# Tuning an antibody Fv against an anti-sigma factor antagonist

Target, an anti-sigma factor antagonist from Lentzea albidocapillata: MTSNPLFVVDREAVDGNLILRAAGEIDGDTVRLLDDAAAKAIESASALVVVDLTDVTFIGSTGLNELLAVTEDCRARDLTLVIAAPPGTVARRIVEISGLWDHLAVADSVSEAVSRRREHRP

Starting antibody Fv: VH: QVQLQESGPGLVKPSETLSVTCTVSGGSISNAILLQGWIRQPPGKGLEWIGSILNNGTTLYNPSLKSRVTISVDTSKNQFSLKLSSVTAADTAVYYCARRSFTVYESDNEPELKLSDHWGQGTLVTVSS VL: DIQMTQSPSTLSASVGDSVTITCRASQSISDNLAWYQQKPGKAPKLLIYKASTLQSGVPSRFSGSGSGTEFTLTISSLQPDDFATYYCQQYYSGPWTFGQGTKLEIK

The predicted pose of the binder on its target:
Amino acid sequence: MTSNPLFVVDREAVDGNLILRAAGEIDGDTVRLLDDAAAKAIESASALVVVDLTDVTFIGSTGLNELLAVTEDCRARDLTLVIAAPPGTVARRIVEISGLWDHLAVADSVSEAVSRRREHRP
Amino acid sequence: QVQLQESGPGLVKPSETLSVTCTVSGGSISNAILLQGWIRQPPGKGLEWIGSILNNGTTLYNPSLKSRVTISVDTSKNQFSLKLSSVTAADTAVYYCARRSFTVYESDNEPELKLSDHWGQGTLVTVSS
Amino acid sequence: DIQMTQSPSTLSASVGDSVTITCRASQSISDNLAWYQQKPGKAPKLLIYKASTLQSGVPSRFSGSGSGTEFTLTISSLQPDDFATYYCQQYYSGPWTFGQGTKLEIK
Repeated sequence: MTSNPLFVVDREAVDGNLILRAAGEIDGDTVRLLDDAAAKAIESASALVVVDLTDVTFIGSTGLNELLAVTEDCRARDLTLVIAAPPGTVARRIVEISGLWDHLAVADSVSEAVSRRREHRP
Repeated sequence: QVQLQESGPGLVKPSETLSVTCTVSGGSISNAILLQGWIRQPPGKGLEWIGSILNNGTTLYNPSLKSRVTISVDTSKNQFSLKLSSVTAADTAVYYCARRSFTVYESDNEPELKLSDHWGQGTLVTVSS
Repeated sequence: DIQMTQSPSTLSASVGDSVTITCRASQSISDNLAWYQQKPGKAPKLLIYKASTLQSGVPSRFSGSGSGTEFTLTISSLQPDDFATYYCQQYYSGPWTFGQGTKLEIK
């Protein structure tokens, strides 16, 4: 029952691609909000889901585990998940130290993530 | 405050299945823990990573052992387990369970990292006729 | 798989000496390298992660450096408690792999 900083996940479309914009702290109390938003995005996505973590200020192993789970769920449905985590951000940092680079698709920006859709086609 | 304790039979016959269980206390196995896994050490030898399991059930196995390894989680007992099939004398080792987690947050200059690394005491499993 | 090679395998030194242990990765692992200390009959203890960051409670006489493929652990002003076996470990990509170990013995 700790004081919980504001965490939001907003849905938006960029050039027909579904973007989830997360901001604030991803922890054991807030991760369900990301999970719920991702589940909805997966239901309506046609090829690509982008999770934009640019404005995330805190992330632990719980958040990283959720990103991996969503990535695998997308893969099972022939969707691609790309995580936008610019260099120097909290989200970029946790991927770098986790040893999970090979299990996540990470881009420097939403723009790069969207361009990967064209390059990442099976 | 998180503690890990291995348990299981200390003696296994060749060709049978080695089984070890790790019980976690002082923290939940289902909360925010990434890269829970098993490492072994043959007597007088170095450390070999066997495999890991994530909260969602995803497993990562050492390719040299992959065909013989199963790692599973029982969240109701706060335990994760290792099974290694078709053992030989080469599988005699101390078996350690371990968990690693990390947190990254913004700070004044650059993102700050905290890392938690916990190991059990190890349990010797001998493969012998 | 990423192979980790340590040198030397055994190192003899006296209390008060400074020693350096080297670890080489078969491919770049950025700075995703940990150093462990292990005493007989005990589990490994984490000393350093991210190549150079000391774990809480580790004496400052331990230091790490390197990135990419080459890494070092330096122990300055050796104390009796420092005679142990040291392992490097990469955690850049699964499977996690360890070096073969360096045994630091009292001269």

The site combined a target strand (Phe58 to Gly60), the loop residue Thr57 before it, and helical stretches spanning Ser61 to Glu72 and Val90 to His103. The heavy chain (HC) laid CDR-H3 along the strand, while the light chain (LC) approached the region from Arg93 to Asp102.

All structures and binding outcomes here were computed predictions, with nothing measured. Numbering is sequential along each chain. Antibody residues carry HC or LC, and unprefixed residues belong to the target. Each step was made on, and compared with, the best design so far, called the template.

## 1. LC p.Tyr92Leu

The prediction for LC p.Tyr92Leu, in CDR-L3, was a large setback. The tyrosine had only grazed Gly99, Leu100 and Trp101, yet with leucine the complex could not be modelled reliably. Such faint contacts did not explain the loss, though the ring may have supported the loop's shape. The starting design remained the template.

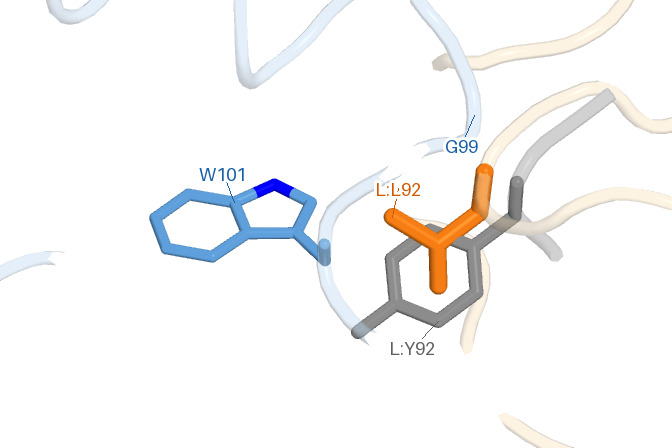
LC p.Tyr92Leu near target Gly99 and Trp101, with the variant laid onto the earlier pose (old side chain gray, new one orange, target blue). Throughout, dashed lines are the polar contacts of just the one model drawn; the discussion ignores those that don't recur across predictions.

## 2. HC p.Leu113Ile

I'd call HC p.Leu113Ile, in CDR-H3, a predicted winner. Leucine had rested against Ile97, and isoleucine kept that contact while also reaching Arg93. Nearby, HC Pro111 gained a contact with Gly88. Arginine has a long nonpolar stem, so the differently branched side chain plausibly helped by covering more of this helix face. The variant became the template.

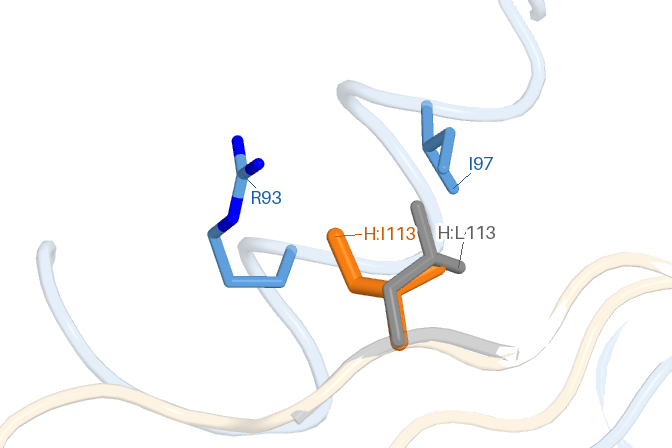
HC p.Leu113Ile with target Arg93 and Ile97.

## 3. HC p.Ile33Met

The HC p.Ile33Met variant was expected to bind about as well as the template. Both isoleucine and the more flexible methionine lay against Ser61, suggesting that this CDR-H1 position accepted either hydrophobic shape. The mutation was not kept.

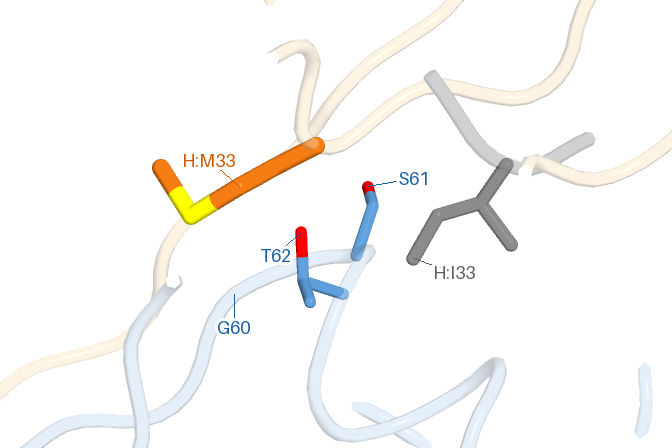
HC p.Ile33Met with target Gly60, Ser61 and Thr62, the old binder laid onto the new pose.

## 4. HC p.Ser30Arg

Between HC p.Ser30Arg and the template, predicted binding favored the template. Neither residue at this CDR-H1 position held a steady target contact. The losses appeared elsewhere: HC Leu54 left Leu68, HC Thr103 left Phe58, and HC Glu106 left Val90. The long, charged arginine may have shifted the loops indirectly, and it was discarded.

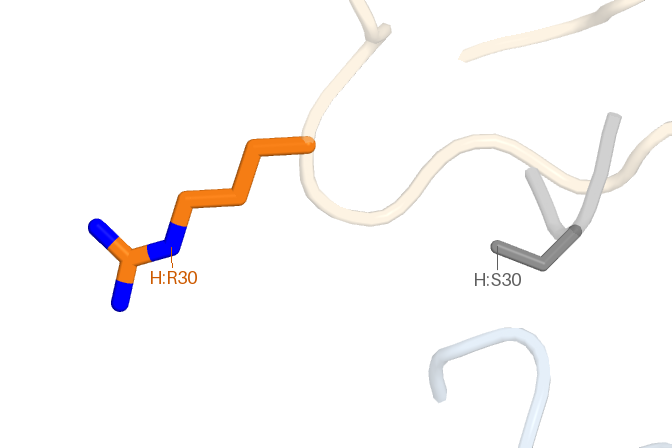
HC p.Ser30Arg, the old binder laid onto the new pose, with no target residue close enough to draw.

## 5. HC p.Asn55Leu, HC p.Ile113Glu and LC p.Asn32Tyr

Together, HC p.Asn55Leu, HC p.Ile113Glu and LC p.Asn32Tyr gave a predicted improvement. HC Glu113 still touched Ile97 and now formed a salt bridge with Arg93, where isoleucine had offered only packing. In CDR-L1, the asparagine had skimmed Arg93, Glu96 and Ile97, whereas LC Tyr32 lay against them and hydrogen-bonded to Glu96. In CDR-H2, a faint contact with Asn65 gave way to no steady contact for HC Leu55.

Glutamate and tyrosine both seemed suited to a helix face that mixed charged and hydrophobic groups, but no mutation could be credited alone. All three entered the template.

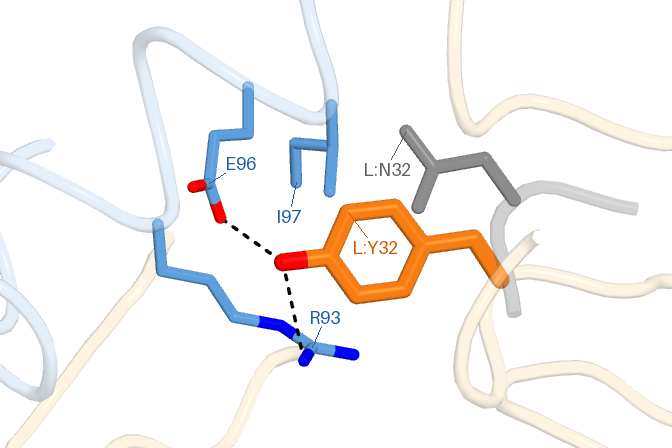
LC p.Asn32Tyr with target Arg93, Glu96 and Ile97.

## 6. HC p.Glu106Val, HC p.Pro111Tyr and LC p.Tyr32Glu

I'd call the combination of HC p.Glu106Val, HC p.Pro111Tyr and LC p.Tyr32Glu a predicted loser by a wide margin. HC Val106 kept the backbone hydrogen bond with Thr57 but lost the packing there. Proline had covered Gly88, Val90 and Arg93. HC Tyr111 gave up Arg93, lying against Gly88 through Val90 and hydrogen-bonding to the backbone of Gly88 and Thr89.

LC Glu32 lost the tyrosine's packing and hydrogen bond, and brought a negative charge near Glu96. Any of these changes could have contributed, and the new hydrogen bonds evidently did not compensate. The template stood.

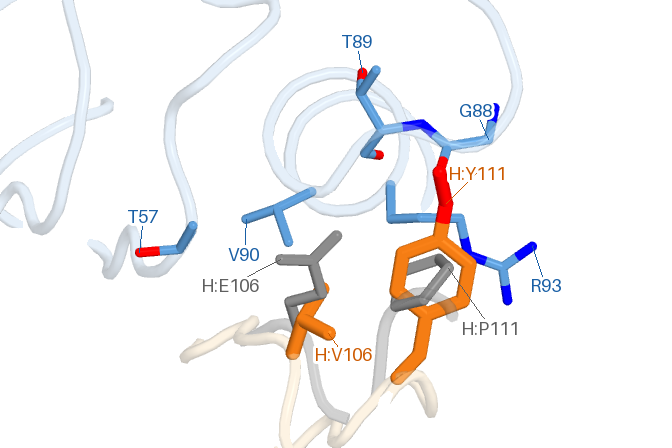
HC p.Pro111Tyr and HC p.Glu106Val with target Thr57, Gly88, Thr89, Val90 and Arg93.

## 7. HC p.Ala32Ser

With HC p.Ala32Ser, the model suggested binding on a par with the template. This CDR-H1 alanine had only brushed Ser61, and serine made no lasting contact. The added hydroxyl apparently found no target partner and cost little. Alanine stayed.

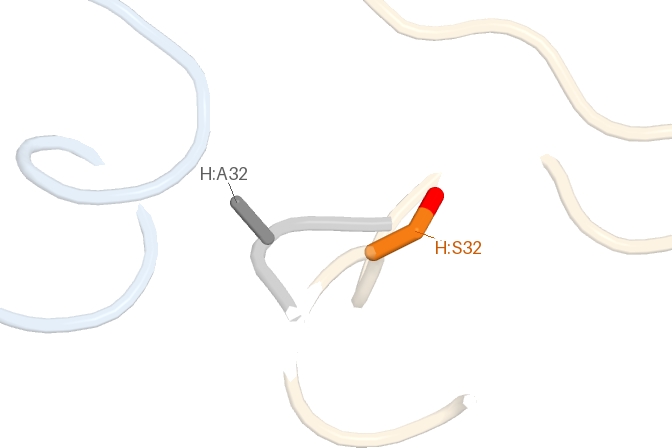
HC p.Ala32Ser, the old binder laid onto the new pose, with no target residue within drawing range.

## 8. LC p.Tyr91Phe

LC p.Tyr91Phe against the template gave the predicted advantage to the variant. In CDR-L3, tyrosine had pressed against Ile97, while phenylalanine only lightly touched Ile97 and Gly99. Across the interface, HC Leu60 gained packing with His103.

The local contacts did not explain the gain. Removing the hydroxyl may have let the two chains settle slightly differently on the target. The mutation joined the template.

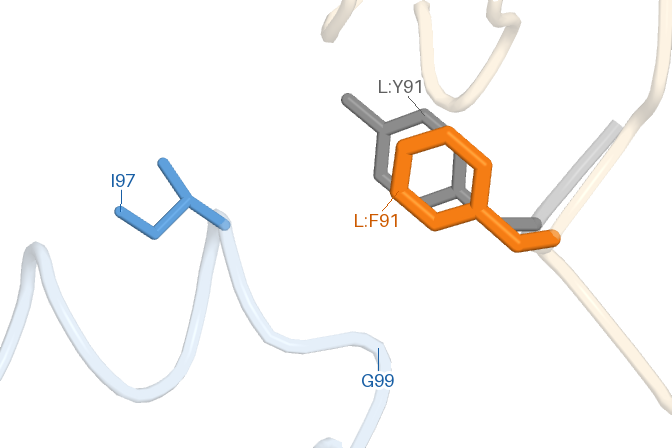
LC p.Tyr91Phe with target Ile97 and Gly99, the old binder laid onto the new pose.

## 9. HC p.Phe102Gln

HC p.Phe102Gln was a severe setback in the prediction. This CDR-H3 phenylalanine had hydrogen-bonded through its backbone to Ser61 and nestled against Ile94, Ile97 and Ser98. With glutamine, no trustworthy binding arrangement emerged.

Glutamine has the same backbone groups, so the likely cause was the exchange of a broad hydrophobic ring for a flexible polar chain in a largely nonpolar patch. Phenylalanine was retained.

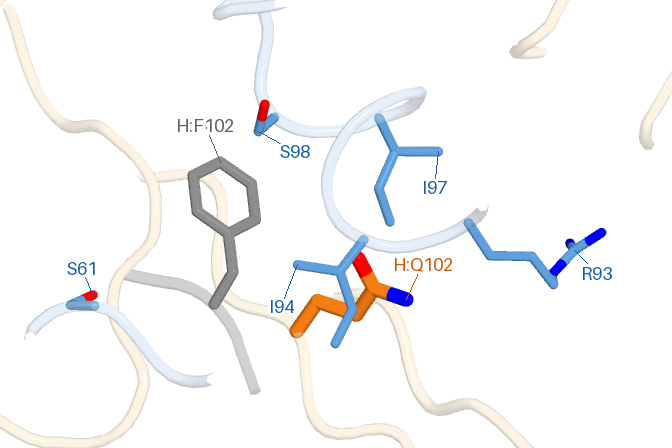
HC p.Phe102Gln with target Ser61, Arg93, Ile94, Ile97 and Ser98.

## 10. LC p.Ser93Leu

I'd call LC p.Ser93Leu neutral for predicted binding. The CDR-L3 serine had been in marginal contact with Asp102, and leucine sat more fully against it. A hydrocarbon side chain offers little to a charged carboxylate, which may be why the extra contact brought no benefit. The template was unchanged.

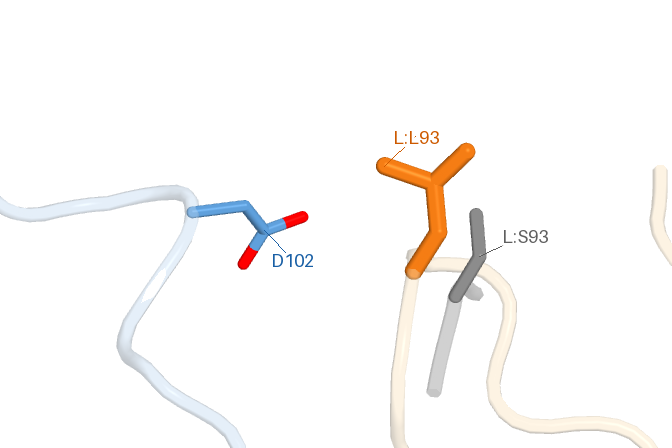
LC p.Ser93Leu with target Asp102.

## 11. HC p.Leu35His, HC p.Pro111Thr and LC p.Lys50Tyr

The variant carrying HC p.Leu35His, HC p.Pro111Thr and LC p.Lys50Tyr was expected to bind far less tightly than the template. HC His35 turned a glancing contact with Ser98 into a hydrogen bond to its backbone. HC Asn31 gained hydrogen bonds with Thr62 and Asn65, and HC Thr103 met Gly60. In CDR-L2, tyrosine removed the lysine's positive charge from beside Arg93 and kept Ile97, but lost Glu96.

HC Thr111 held none of the proline's contacts with Gly88, Val90 and Arg93. That lost packing was a plausible cause, though it was not isolated. None of the three mutations was kept.

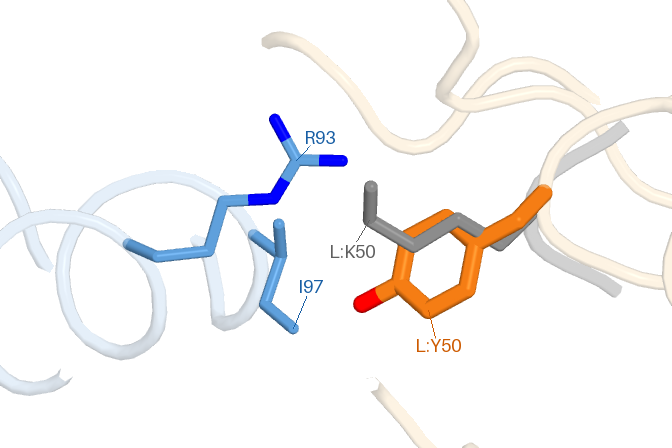
LC p.Lys50Tyr with target Arg93 and Ile97, the old binder laid onto the new pose.

## 12. HC p.Asn56Ile

HC p.Asn56Ile and the template roughly tied in predicted binding. The CDR-H2 asparagine had hydrogen-bonded to the backbone of Leu68, while isoleucine had no stable target contact. HC Leu55 took over from HC Leu54 against Leu68, and LC Thr53 gained a hydrogen bond to Arg93. These gains and losses seemed to cancel, and asparagine stayed.

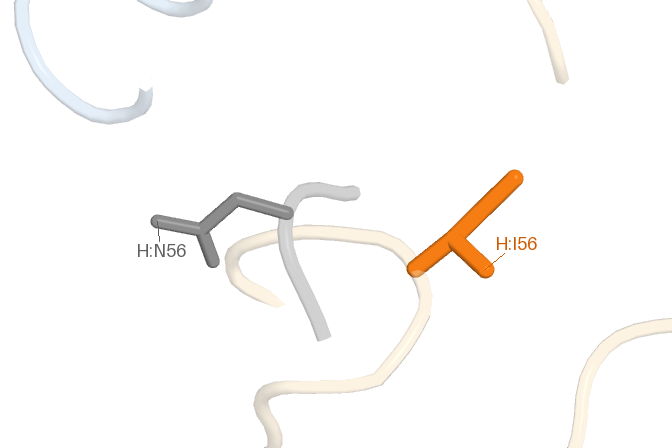
HC p.Asn56Ile, the old binder laid onto the new pose, with no target residue near enough to show.

## 13. HC p.Val104Ile

The computed verdict on HC p.Val104Ile was a large setback. Like valine, isoleucine paired its backbone with Ile59 and fitted against Val90, Arg93 and Ile94. It also reached Ile97, and LC Thr53 gained a hydrogen bond to Arg93.

However, HC Pro111 came away from Gly88, Val90 and Arg93. The space seemed closely matched to valine, so that even one extra carbon could displace another part of CDR-H3. The template kept valine.

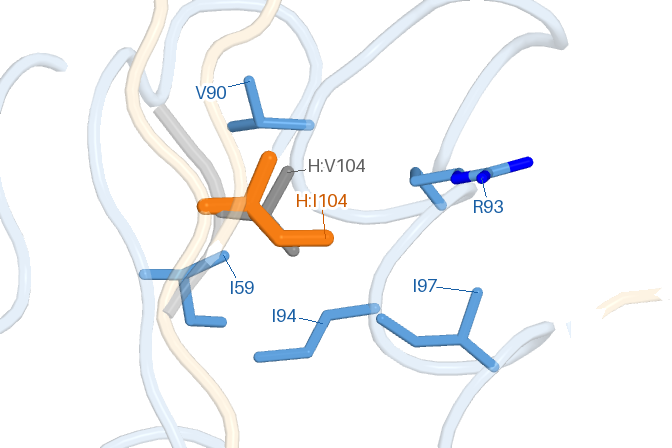
HC p.Val104Ile with target Ile59, Val90, Arg93, Ile94 and Ile97.

## 14. HC p.Val104Tyr

I'd call HC p.Val104Tyr a heavy loser in predicted binding. Tyrosine still touched Val90, Arg93 and Ile94, but valine's backbone hydrogen bond with Ile59 was gone. HC Glu106 also lost its backbone bond and packing with Thr57, and HC Pro111 left Gly88. The bulky ring probably pried CDR-H3 off the target strand. The mutation was dropped.

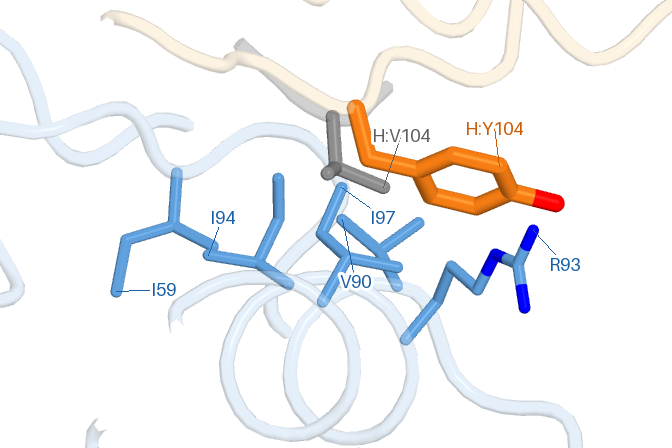
HC p.Val104Tyr with target Ile59, Val90, Arg93, Ile94 and Ile97.

## 15. HC p.Thr58Asp, HC p.Val104Ser and HC p.Pro111Gly

The variant combining HC p.Thr58Asp, HC p.Val104Ser and HC p.Pro111Gly was predicted to bind much more weakly than the template. In CDR-H2, aspartate just reached His103, where threonine had made no steady contact. HC Ser104 kept the Ile59 bond and the contacts with Val90 and Ile94, and hydrogen-bonded to the Val90 backbone, but lost Arg93. HC Gly111 retained only a faint touch on Arg93.

Elsewhere, HC Leu115 gained Ile97, while LC Lys50 moved away from Arg93 and Glu96. Reduced hydrophobic packing and a floppier CDR-H3 were reasonable suspects, but the mutations could not be separated. The template stood.

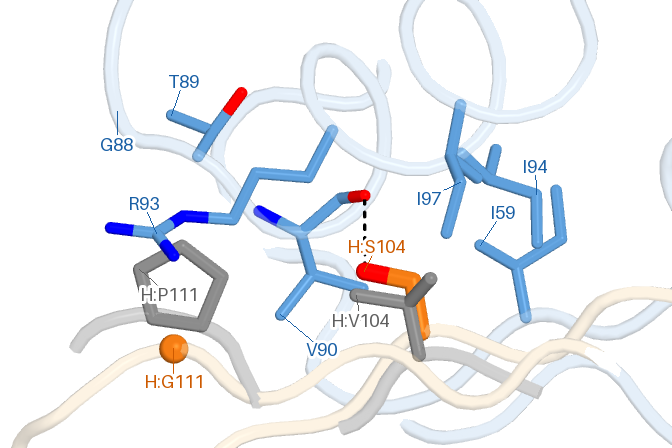
HC p.Val104Ser and HC p.Pro111Gly with target Ile59, Gly88, Thr89, Val90, Arg93, Ile94 and Ile97.

## The final design

The best design was the template from step 8, carrying HC p.Asn55Leu, HC p.Leu113Glu, LC p.Asn32Tyr and LC p.Tyr91Phe. It was predicted to bind far better than the start, with a confidently modelled interface.

Final sequence: VH: QVQLQESGPGLVKPSETLSVTCTVSGGSISNAILLQGWIRQPPGKGLEWIGSILLNGTTLYNPSLKSRVTISVDTSKNQFSLKLSSVTAADTAVYYCARRSFTVYESDNEPEEKLSDHWGQGTLVTVSS VL: DIQMTQSPSTLSASVGDSVTITCRASQSISDYLAWYQQKPGKAPKLLIYKASTLQSGVPSRFSGSGSGTEFTLTISSLQPDDFATYYCQQFYSGPWTFGQGTKLEIK

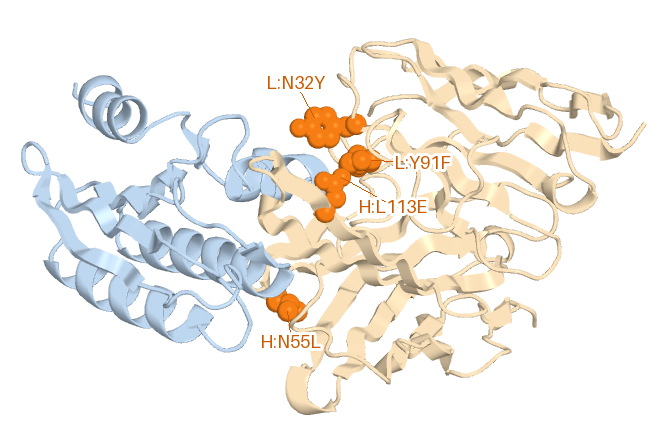
The whole final complex, with the target pale blue, the binder pale orange and side chains that differ from the start as orange spheres.

## What this target wants from a binder

The predictions favored a CDR-H3 whose backbone paired with Thr57, Ile59 and Ser61 through HC Glu106, HC Val104 and HC Phe102. They preferred a hydrophobic ring at HC 102, against Ile94, Ile97 and Ser98, and a compact valine at HC 104, against Val90, Arg93 and Ile94. Proline at HC 111 also looked valuable, although it was never mutated alone.

On the helix face, the favored combination offered Arg93 an acidic partner at HC 113 and set a tyrosine against Glu96 at LC 32. CDR-L3 did best with phenylalanine at LC 91 and tyrosine at LC 92, despite their light contacts. HC 32, HC 33, HC 56 and LC 93 tolerated the substitutions tried.

The models argued against extra bulk at HC 104, glutamine at HC 102, leucine at LC 92 and arginine at HC 30. New hydrogen bonds did not rescue variants in which CDR-H3 lost its close fit around Val90 and Arg93.